# Mutating a nanobody against a TilS substrate-binding domain protein

The binder covers a largely helical surface near the N-terminus of its target, a TilS substrate-binding domain-containing protein from Micrococcales incertae sedis. Leucine, alanine and proline side chains lie there among charged arginines and aspartates. All structures and binding changes here are computed from predicted interfaces, and none is measured.

The target sequence, which may be one domain of the protein: MLDVGALADAPRALRTRALRSAATRAGSVPGALSAAHAEALDALVTRWHGQGPVHLPGPVLGSRECGRLVLRAVGAARTPSPGSDPAPHP

The starting binder, a 118-residue nanobody: EVQLQESGGGLVQAGGSLRLSCAASGSTSSIYQMGWYRQAPGKQREVVAVIDSDGYTYYVDSVKGRFTISRDNAKNTVYLQMNSLKPEDTAVYYCNVVDARTFRLGEWGKGTLVTVSS

In silico complex, binder last:
Amino acid sequence: MLDVGALADAPRALRTRALRSAATRAGSVPGALSAAHAEALDALVTRWHGQGPVHLPGPVLGSRECGRLVLRAVGAARTPSPGSDPAPHP
Amino acid sequence: EVQLQESGGGLVQAGGSLRLSCAASGSTSSIYQMGWYRQAPGKQREVVAVIDSDGYTYYVDSVKGRFTISRDNAKNTVYLQMNSLKPEDTAVYYCNVVDARTFRLGEWGKGTLVTVSS
């Protein structure tokens, strides 16, 4: 849901805080998010080469999809339902 | 959508001070960060200072110790106190906000010109 271009253009300190905040909103436990987790998420933005999802405590998956960074709780089947946001492609 | 109004720019001598203000209106409930950016002629727009909803502040190195960002959440207003101004601070200054869900910036306004003479 986060715009990868906007994240890439931001200073690292602000990008890292945004990534941790997004993971927390998706269901990660804030105290369990390590520097290694933040670095793995950051690589989806700054060192993208088609790698698979990042596994975060919660559990939450972080992935890059269509130029967006998507964070979602594991085991949540995303069925089309009322209140689901559409894909965040501009 | 969020609407932004910058003010406080002007001409000032080196060593002087200015205070910029920016009021946000409209759909302000999703604002995560409020910040100041600047663009000097022939240069890319750069981040100057950002304050998030938790009160964390970020400053670009060239302004640390001279500029102070603050926000008034009741008024949805962000301020930039600029002290010890240098000619290299000359730029059009813009405020913007970052949405919590997408991390996207809002639409850029016209900005406010700050000119620092030597």
């Amino acid at each position: 849901m986060l715009d990868v271009g906007a994240l890439a253009d931001a200073p690292r300190a602000l990008r890292t805080r945004a990534l941790r905040s997004a993971a927390t909103r998706a269901g990660s436990v804030p105290g369990a998010l390590s520097a290694a987790h933040a670095e793995a998420l950051d690589a989806l933005v700054t060192r993208w080469h088609g790698q698979g999802p990042v596994h975060l405590p919660g559990p939450v998956l972080g992935s890059r999809e269509c130029g967006r960074l998507v964070l979602r709780a594991v085991g949540a089947a995303r069925t089309p339902s009322p209140g689901s946001d559409p894909a965040p492609h501009p | 959508e969020v609407q932004l109004q910058e003010s406080g720019g002007g001409l000032v001598q080196a060593g002087g001070s200015l205070r910029l203000s920016c009021a946000a209106s409209g759909s302000t409930s999703s604002i995560y960060q409020m910040g100041w950016y600047r663009q000097a002629p022939g240069k890319q727009r750069e981040v100057v200072a950002v304050i998030d909803s938790d009160g964390y502040t970020y400053y670009v190195d060239s302004v640390k110790g001279r500029f102070t960002i603050s926000r008034d959440n009741a008024k949805n207003t962000v301020y930039l106190q600029m002290n010890s101004l240098k000619p290299e601070d000359t730029a059009v200054y813009y405020c913007n906000v970052v949405d919590a869900r997408t991390f996207r910036l809002g639409e850029w306004g016209k900005g406010t010109l700050v000119t620092v003479s030597s």

Numbering runs sequentially along each chain and follows no antibody scheme. At the start, the binder's CDR1 lies against the target's Ala18 and Ser21, its CDR2 against Pro11, Leu14 and Arg17, and its CDR3 along the stretch from Asp3 to Ala10, also reaching Ala18 and Arg25. In each round, a script makes several mutations in the best binder so far, called the template, and the variant is compared with that template.

1. In which direction does D54G/T102R/L105Y push predicted binding? Upward. In CDR2, Gly54 gives up the salt bridge that Asp54 makes with the target's Arg17, so that pairing appears dispensable. In CDR3, Arg102 keeps the hydrogen bond that Thr102 makes to the target's Asp3, as befits a bond between backbones. Neither leucine nor tyrosine at 105 has a steady contact here. The contacts do not explain the gain, but the variant becomes the template.

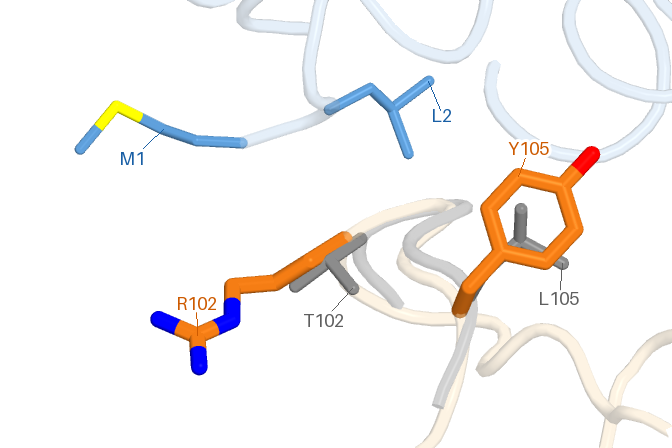
T102R and L105Y near the target's Met1 and Leu2, with old side chains in gray, new ones in orange and target residues in blue. Only one of the repeated predictions is pictured each time, with dashes for its possible hydrogen bonds; the discussion ignores those that don't recur across predictions.

2. Does the Y32D/Q33H/Y56D variant enhance binding to the target? Yes, it is predicted to. In CDR1, position 32 trades contact with the target's Ala18 and Ser21 for a salt bridge to Arg17, and His33 rests against Leu14, which Gln33 only grazes. In CDR2, Asp56 loses the tyrosine's contacts with Leu14 and Arg17. The binder also settles differently: Val50 takes over from Val47 at the target's Pro11, Asp52 meets Leu14, and Arg104 meets Asp3. Charge pairing and a closer fit around Leu14 plausibly help, and all three mutations enter the template.

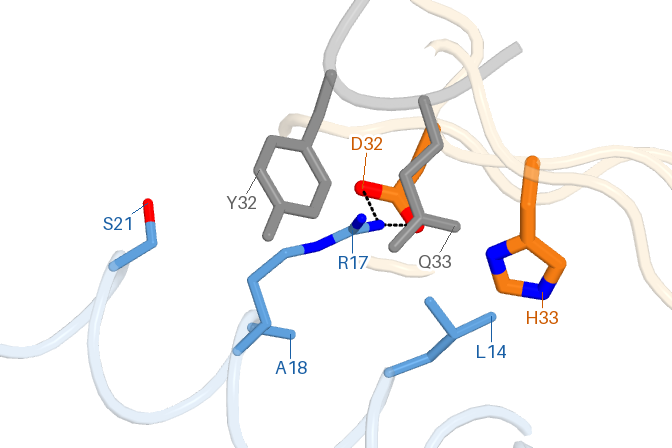
Y32D and Q33H beside the target's Leu14, Arg17, Ala18 and Ser21.

3. What is the predicted binding outcome of D52N/R102T/Y105L? A large reduction, with no reliable placement of the binder. Asn52 lacks the charge for Asp52's salt bridge to the target's Arg17. Thr102 and Leu105 restore starting residues, but in this template Tyr105 lies against the target's Ala6 and Asp9 and hydrogen-bonds to the latter, which a leucine side chain cannot do. Either loss could matter, and the template stays.

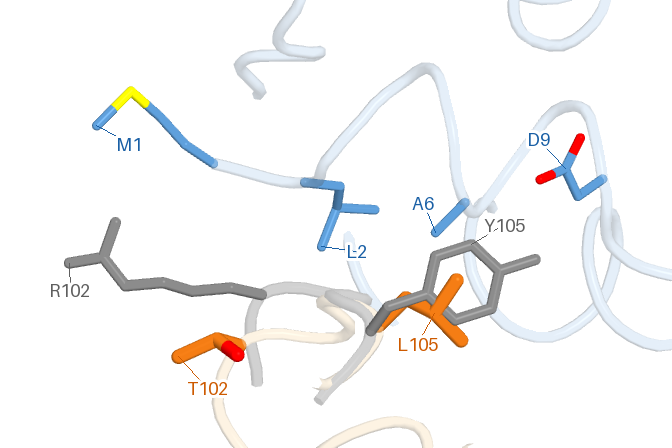
Y105L and R102T overlaid on the template's pose, with the target's Met1, Leu2, Ala6 and Asp9.

4. Is the D32W/R101G variant a weaker or stronger partner for the target? Much weaker, the model suggests. Trp32 touches the target's Ala18 but forfeits the salt bridge to Arg17. In CDR3, Gly101 brushes the target's Met1, Leu2 and Arg25 just as Arg101 does, though glycine may loosen the loop. The binder's Arg104 is no longer close to the target's like-charged Arg68, yet any relief is too little, and the variant is dropped.

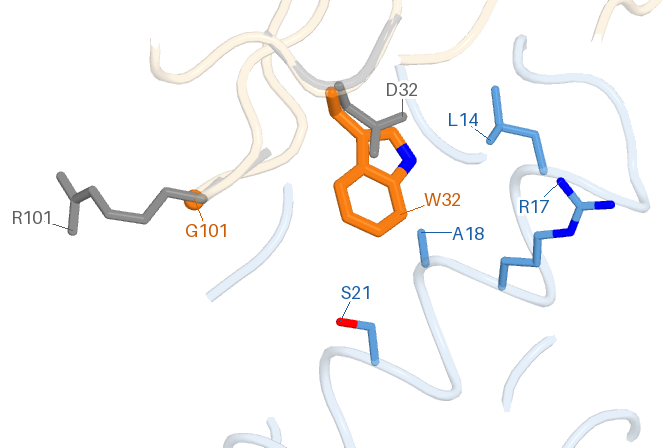
D32W and R101G, shown with the target's Leu14, Arg17, Ala18 and Ser21.

5. Which way does H33Y/Y58M/Y105R move computed binding? Sharply downward, so the template is kept. Tyr33 still meets the target's Leu14, and Arg105 stays on Ala6 while forming a salt bridge with Asp9. In CDR2, however, Met58 loses the hold that Tyr58 has on Pro11 and Leu14. The binder's Asp52 also leaves Leu14, and its Arg104 leaves Asp3. The new salt bridge apparently cannot offset the lost packing.

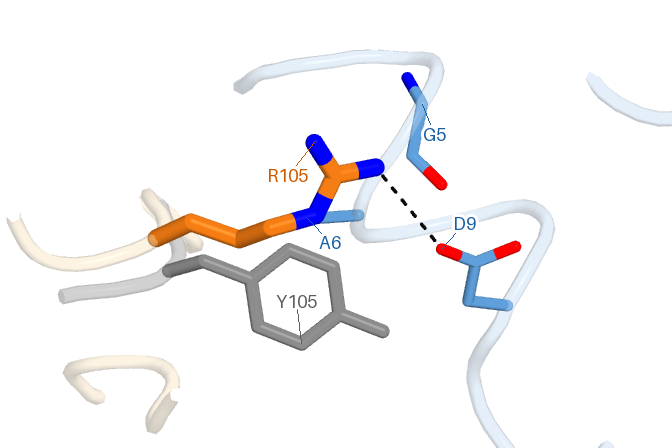
Y105R beside the target's Gly5, Ala6 and Asp9.

6. Does V50M/Y58L/R102V enhance binding? No, predicted binding falls steeply, and the model cannot settle on a pose. In the template, Val50 and Tyr58 both contact the target's Pro11, with Tyr58 also covering Leu14. A longer methionine and a leucine with no flat ring may fit this patch poorly. Val102 could in principle keep the backbone bond to the target's Asp3. None of the three is retained.

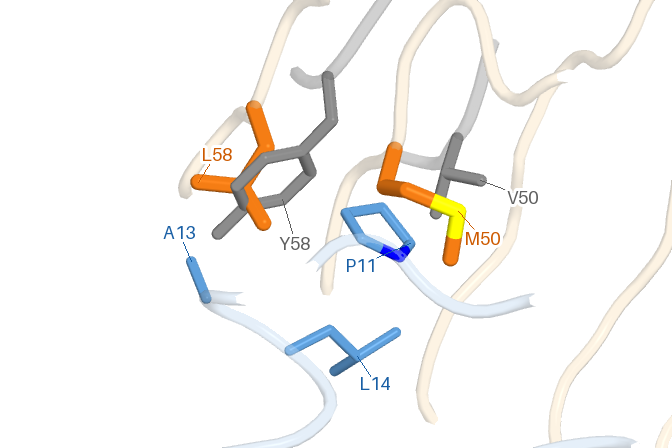
Y58L and V50M near the target's Pro11, Ala13 and Leu14.

7. What does the model predict for Y58E/F103L? A large reduction, without a dependable pose, so the template stands. Glu58 puts a charge where tyrosine covers the target's nonpolar Pro11 and Leu14. In CDR3, Phe103 nestles among the target's Leu2, Ala6, Leu7, Ala10 and Ala18, and the smaller leucine may not fill that space. Both hydrophobic patches are altered at once, so the blame cannot be divided.

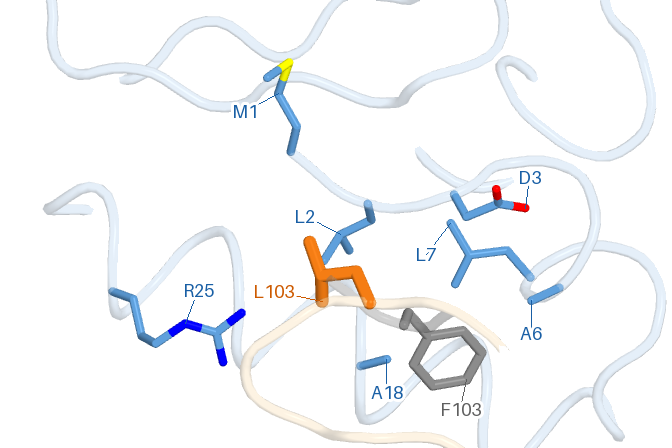
F103L overlaid on the template's pose, among target residues including Leu2, Ala6, Leu7 and Ala18.

8. Does D32E/R102I/F103L make a weaker or stronger partner? A far weaker one in the prediction, with no trustworthy pose. Glu32 retains the charge that pairs with the target's Arg17 but has a longer reach. Ile102 brings a branched side chain to the backbone link with the target's Asp3, and Leu103 again removes the ring beside Leu7. Changes that look conservative can add up badly, and these are discarded.

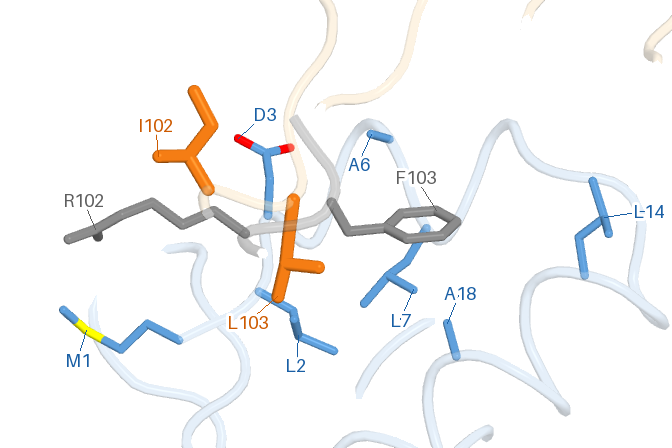
F103L and R102I overlaid on the template's pose, with the target's Leu2, Asp3, Ala6 and Leu7.

9. In which direction does D32N/A100S push predicted binding? Downward, and the template is unchanged. Asn32 resembles aspartate in shape but has no charge, and the salt bridge to the target's Arg17 disappears with no steady contact in its place. In CDR3, Ser100 just reaches the target's Arg25, whereas Ala100 has no lasting contact. The missing charge is the likelier cause, although the serine is not tested separately.

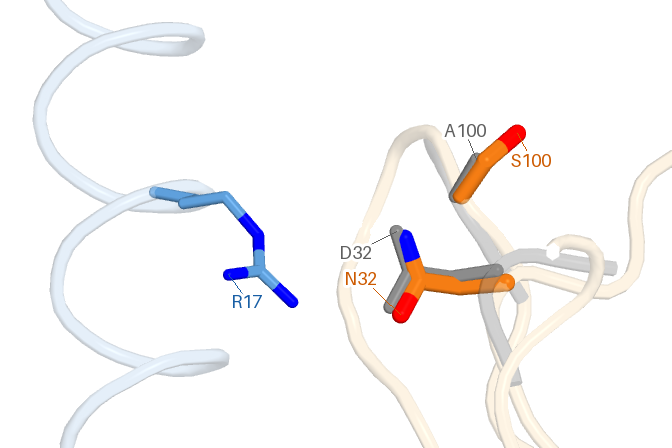
D32N and A100S, shown with the target's Arg17.

10. Does the H33M/F103L/Y105N variant enhance binding? No, it greatly reduces computed binding and leaves the pose uncertain. Met33 replaces the ring resting on the target's Leu14, Leu103 shrinks the side chain beside Leu2 and Leu7, and Asn105 may be too short to match tyrosine at Ala6 and Asp9. Losing these rings together probably removes much of the close fit. The template is kept.

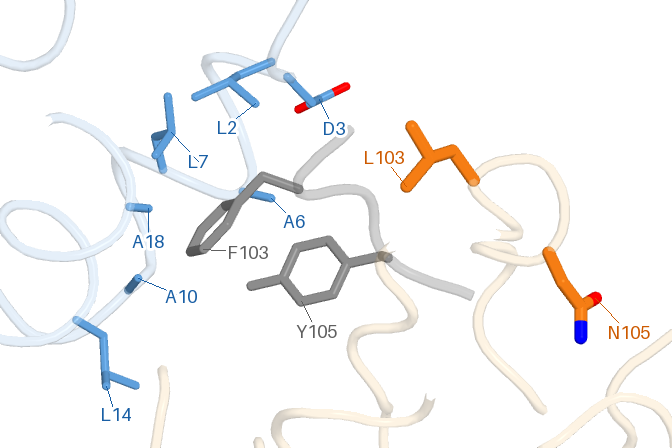
F103L and Y105N overlaid on the template's pose, with the target's Leu2, Ala6, Leu7 and Ala10.

11. What is the expected binding outcome of H33N/V50I/A100R? A large reduction, with no convincing pose, so the variant is set aside. Asn33 offers the target's Leu14 less surface than histidine, and Ile50 adds bulk where valine meets Pro11. Arg100 puts a long, positive side chain at a position with no steady contact, possibly too near the target's Arg25. Any of these could contribute.

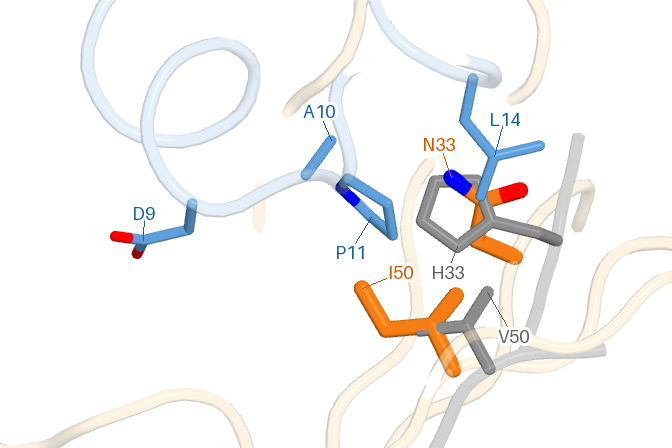
V50I and H33N near the target's Asp9, Ala10, Pro11 and Leu14.

12. Is R101W/F103L/R104W a weaker or stronger partner for the target? Far weaker, by prediction, and no clear pose emerges. Arg101 only skims the target's Met1, Leu2 and Arg25, while Arg104 lies against Asp3 and near Arg68. Trp104 removes that like-charge pairing, but two bulky tryptophans may crowd CDR3 just as Leu103 takes away its central ring. The template stays.

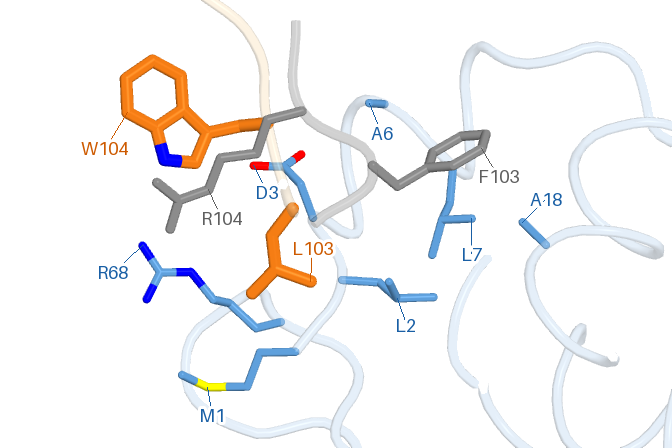
F103L and R104W overlaid on the template's pose, with the target's Asp3, Ala6, Leu7 and Arg68.

13. Which way does D32N/H33F/Y58A move modelled binding? Far downward. Asn32 touches the target's Leu14 instead of pairing with Arg17, and Phe33 extends from Leu14 to Ala10. Ala58 leaves Leu14 and hardly reaches Pro11. The binder's Val47 and Val98 pick up the target's Asp9 and Ala6, respectively, which suggests a shifted fit. These additions apparently do not replace the tyrosine and the salt bridge, and the variant is dropped.

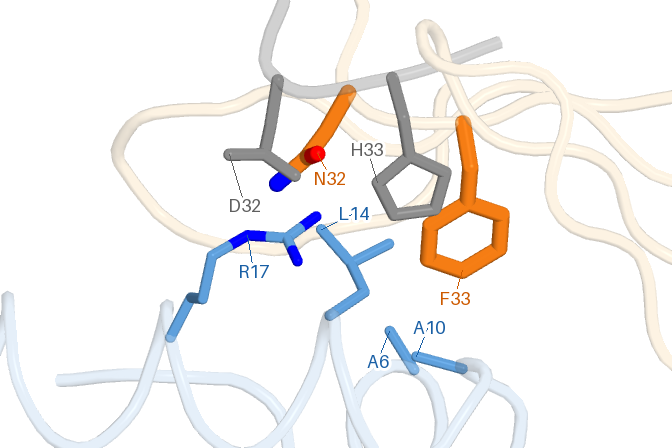
H33F and D32N beside the target's Ala6, Ala10, Leu14 and Arg17.

14. Does the R102S/F103Y variant enhance binding? Yes, it enhances predicted binding and becomes the template. Ser102 preserves the backbone bond to the target's Asp3, and Tyr103 occupies the same site as phenylalanine among Leu2, Ala6, Leu7, Ala10 and Ala18. The binder's Arg104 no longer rests on Asp3. The site evidently accepts a ring with a hydroxyl, but the contacts reveal neither why the pair helps nor which mutation matters more.

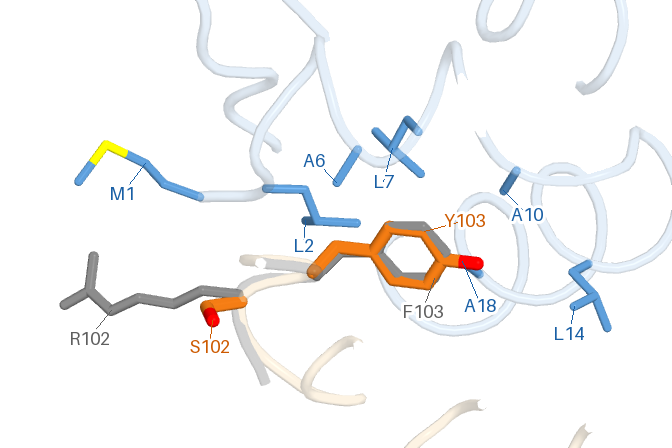
F103Y and R102S with the target's Met1, Leu2, Ala6, Leu7, Ala10 and Ala18.

15. What is the computed binding outcome of D52N/S102T/Y103A? A large reduction, with the binder's position left in doubt. Asn52 removes the charge facing the target's Arg17, and Ala103 would leave the hydrophobic site around Leu7 mostly empty. Threonine at 102 bonds to the target's Asp3 in the starting design, so it seems the least likely culprit. The template is retained.

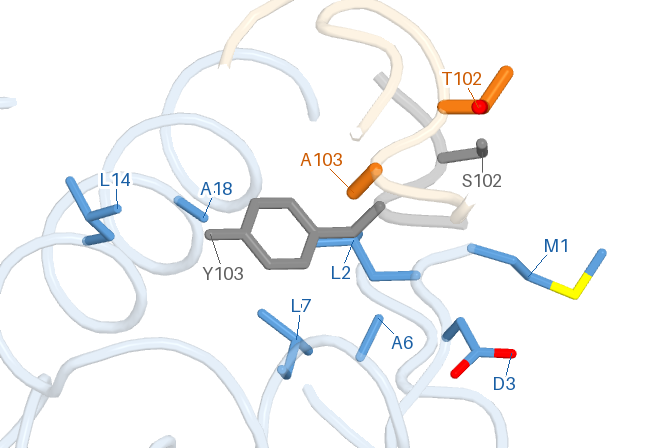
Y103A and S102T overlaid on the template's pose, with the target's Leu2, Asp3, Ala6 and Leu7.

16. Is the Y58W/S102D variant a weaker or stronger partner? Much weaker, the model indicates, and it finds no reliable pose. Trp58 is aromatic but may be too large for tyrosine's place on the target's Pro11 and Leu14. Asp102 brings a negative charge to the backbone bond with the target's Asp3, inviting repulsion. Either explanation is plausible, and neither mutation is kept.

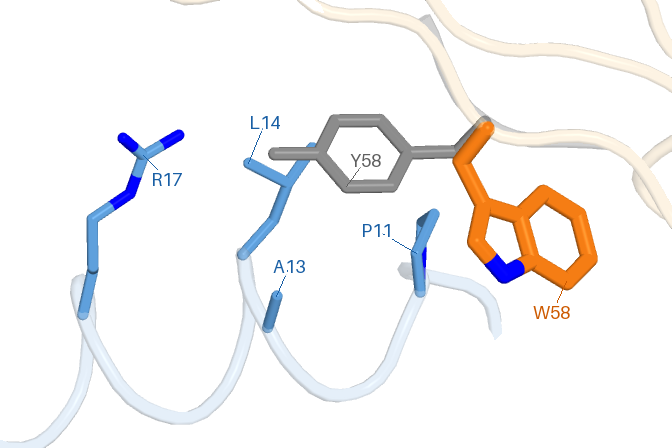
Y58W overlaid on the template's pose, with the target's Pro11, Ala13, Leu14 and Arg17.

17. In which direction does D32S/D52S/Y103L push predicted binding? Steeply downward, with no settled pose. Asp32 has no steady contact in this template, but Asp52 touches the target's Leu14 and pairs with Arg17. The serines strip both negative charges from that area, while Leu103 removes the ring from the site around the target's Leu7. The changes at 52 and 103 look the more costly, and the template stands.

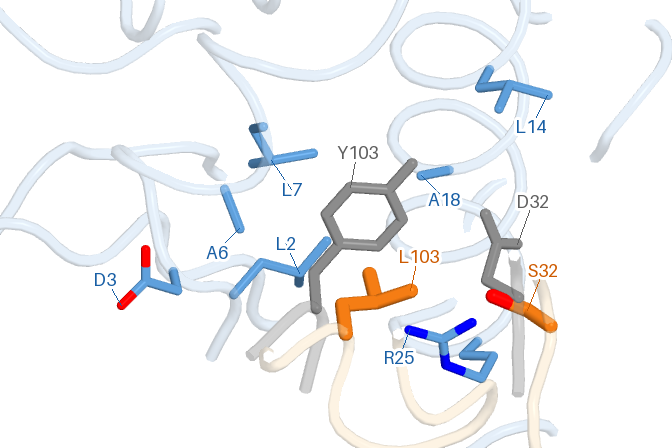
Y103L and D32S overlaid on the template's pose, with the target's Leu2, Leu7, Leu14 and Ala18.

18. Does R104K/Y105L enhance binding? No, it is predicted to reduce binding greatly, and the pose becomes unreliable. Lys104 keeps a positive charge at the position near the target's Arg68, so it would not be expected to remove the repulsion. Leu105 lacks the ring and hydroxyl that tyrosine presents to the target's Ala6 and Asp9. That loss is the more obvious explanation, though it is not isolated. The variant is discarded.

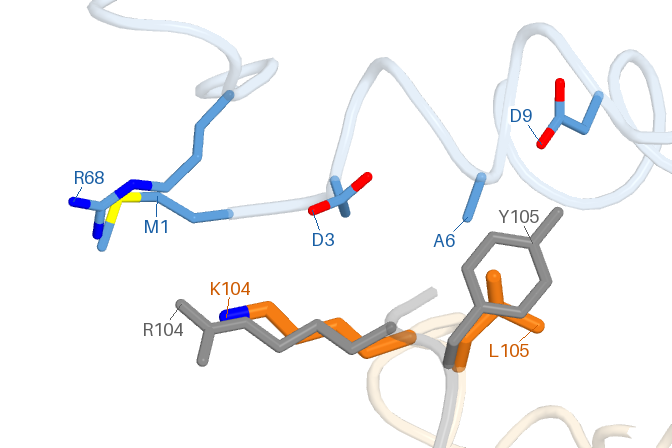
Y105L and R104K overlaid on the template's pose, with the target's Asp3, Ala6, Asp9 and Arg68.

19. What is the predicted binding outcome of H33A/A100G/Y103S? A large reduction, with no credible pose, so the template holds. Ala33 cuts back the side chain resting on the target's Leu14, and Gly100 may loosen CDR3 where alanine brushes Arg25. The small, polar Ser103 is poorly suited to the target's Leu2, Leu7 and nearby alanines. Together they probably leave too little surface for packing.

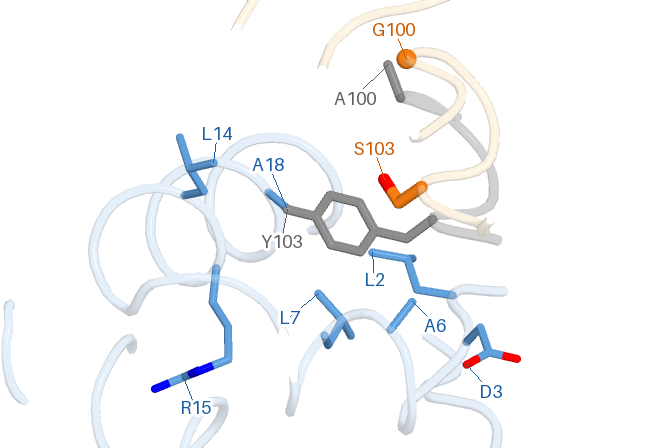
Y103S and A100G overlaid on the template's pose, with the target's Leu2, Ala6, Leu7 and Ala18.

The best design overall is the template from round 14. It carries Y32D/Q33H/D54G/Y56D/T102S/F103Y/L105Y relative to the start, its predicted binding is far better, and its interface is modelled with confidence.

Its sequence: EVQLQESGGGLVQAGGSLRLSCAASGSTSSIDHMGWYRQAPGKQREVVAVIDSGGDTYYVDSVKGRFTISRDNAKNTVYLQMNSLKPEDTAVYYCNVVDARSYRYGEWGKGTLVTVSS

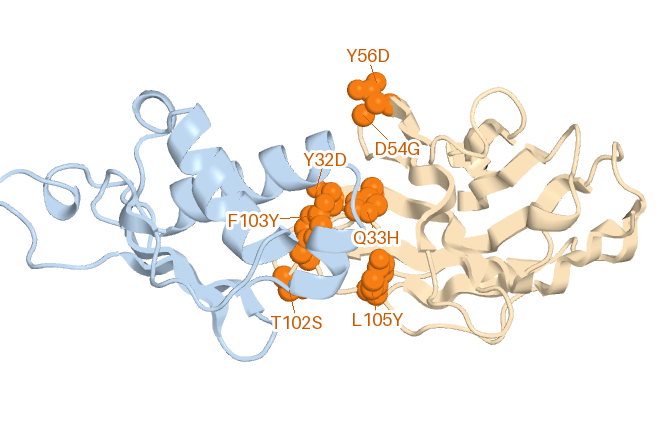
The whole final complex, with the target in pale blue, the binder in pale orange and the side chains that differ from the start as orange spheres.

What does this target want from a binder? Mutations are always tested in groups here, so single-position preferences are inferences. The predictions favor an aromatic ring at binder position 103, tyrosine in the best design, among the target's Leu2, Ala6, Leu7, Ala10 and Ala18. They also favor the binder's His33, Val50 and Tyr58 over the target's Pro11 and Leu14, and its Tyr105 against Ala6 with a hydrogen bond to Asp9.

For the target's Arg17, the predictions favor a negative partner, supplied by the binder's Asp52. Asp32 also seems worth keeping, although its salt bridge is not steady in the final model. The binder's Arg101 and Ser102 make backbone hydrogen bonds to the target's Arg25 and Asp3, respectively. Position 102 can form its bond with threonine, arginine or serine, though variants with valine, isoleucine or aspartate there fare poorly.

The predictions argue against smaller, nonaromatic residues at 103, replacing the tyrosines at 58 and 105, enlarging Val50 or neutralizing Asp52. The binder's Arg104 remains near the target's like-charged Arg68, but neither variant that replaces it improves computed binding. Above all, they favor well-fitted rings on the two hydrophobic patches, with an aspartate facing the target's Arg17.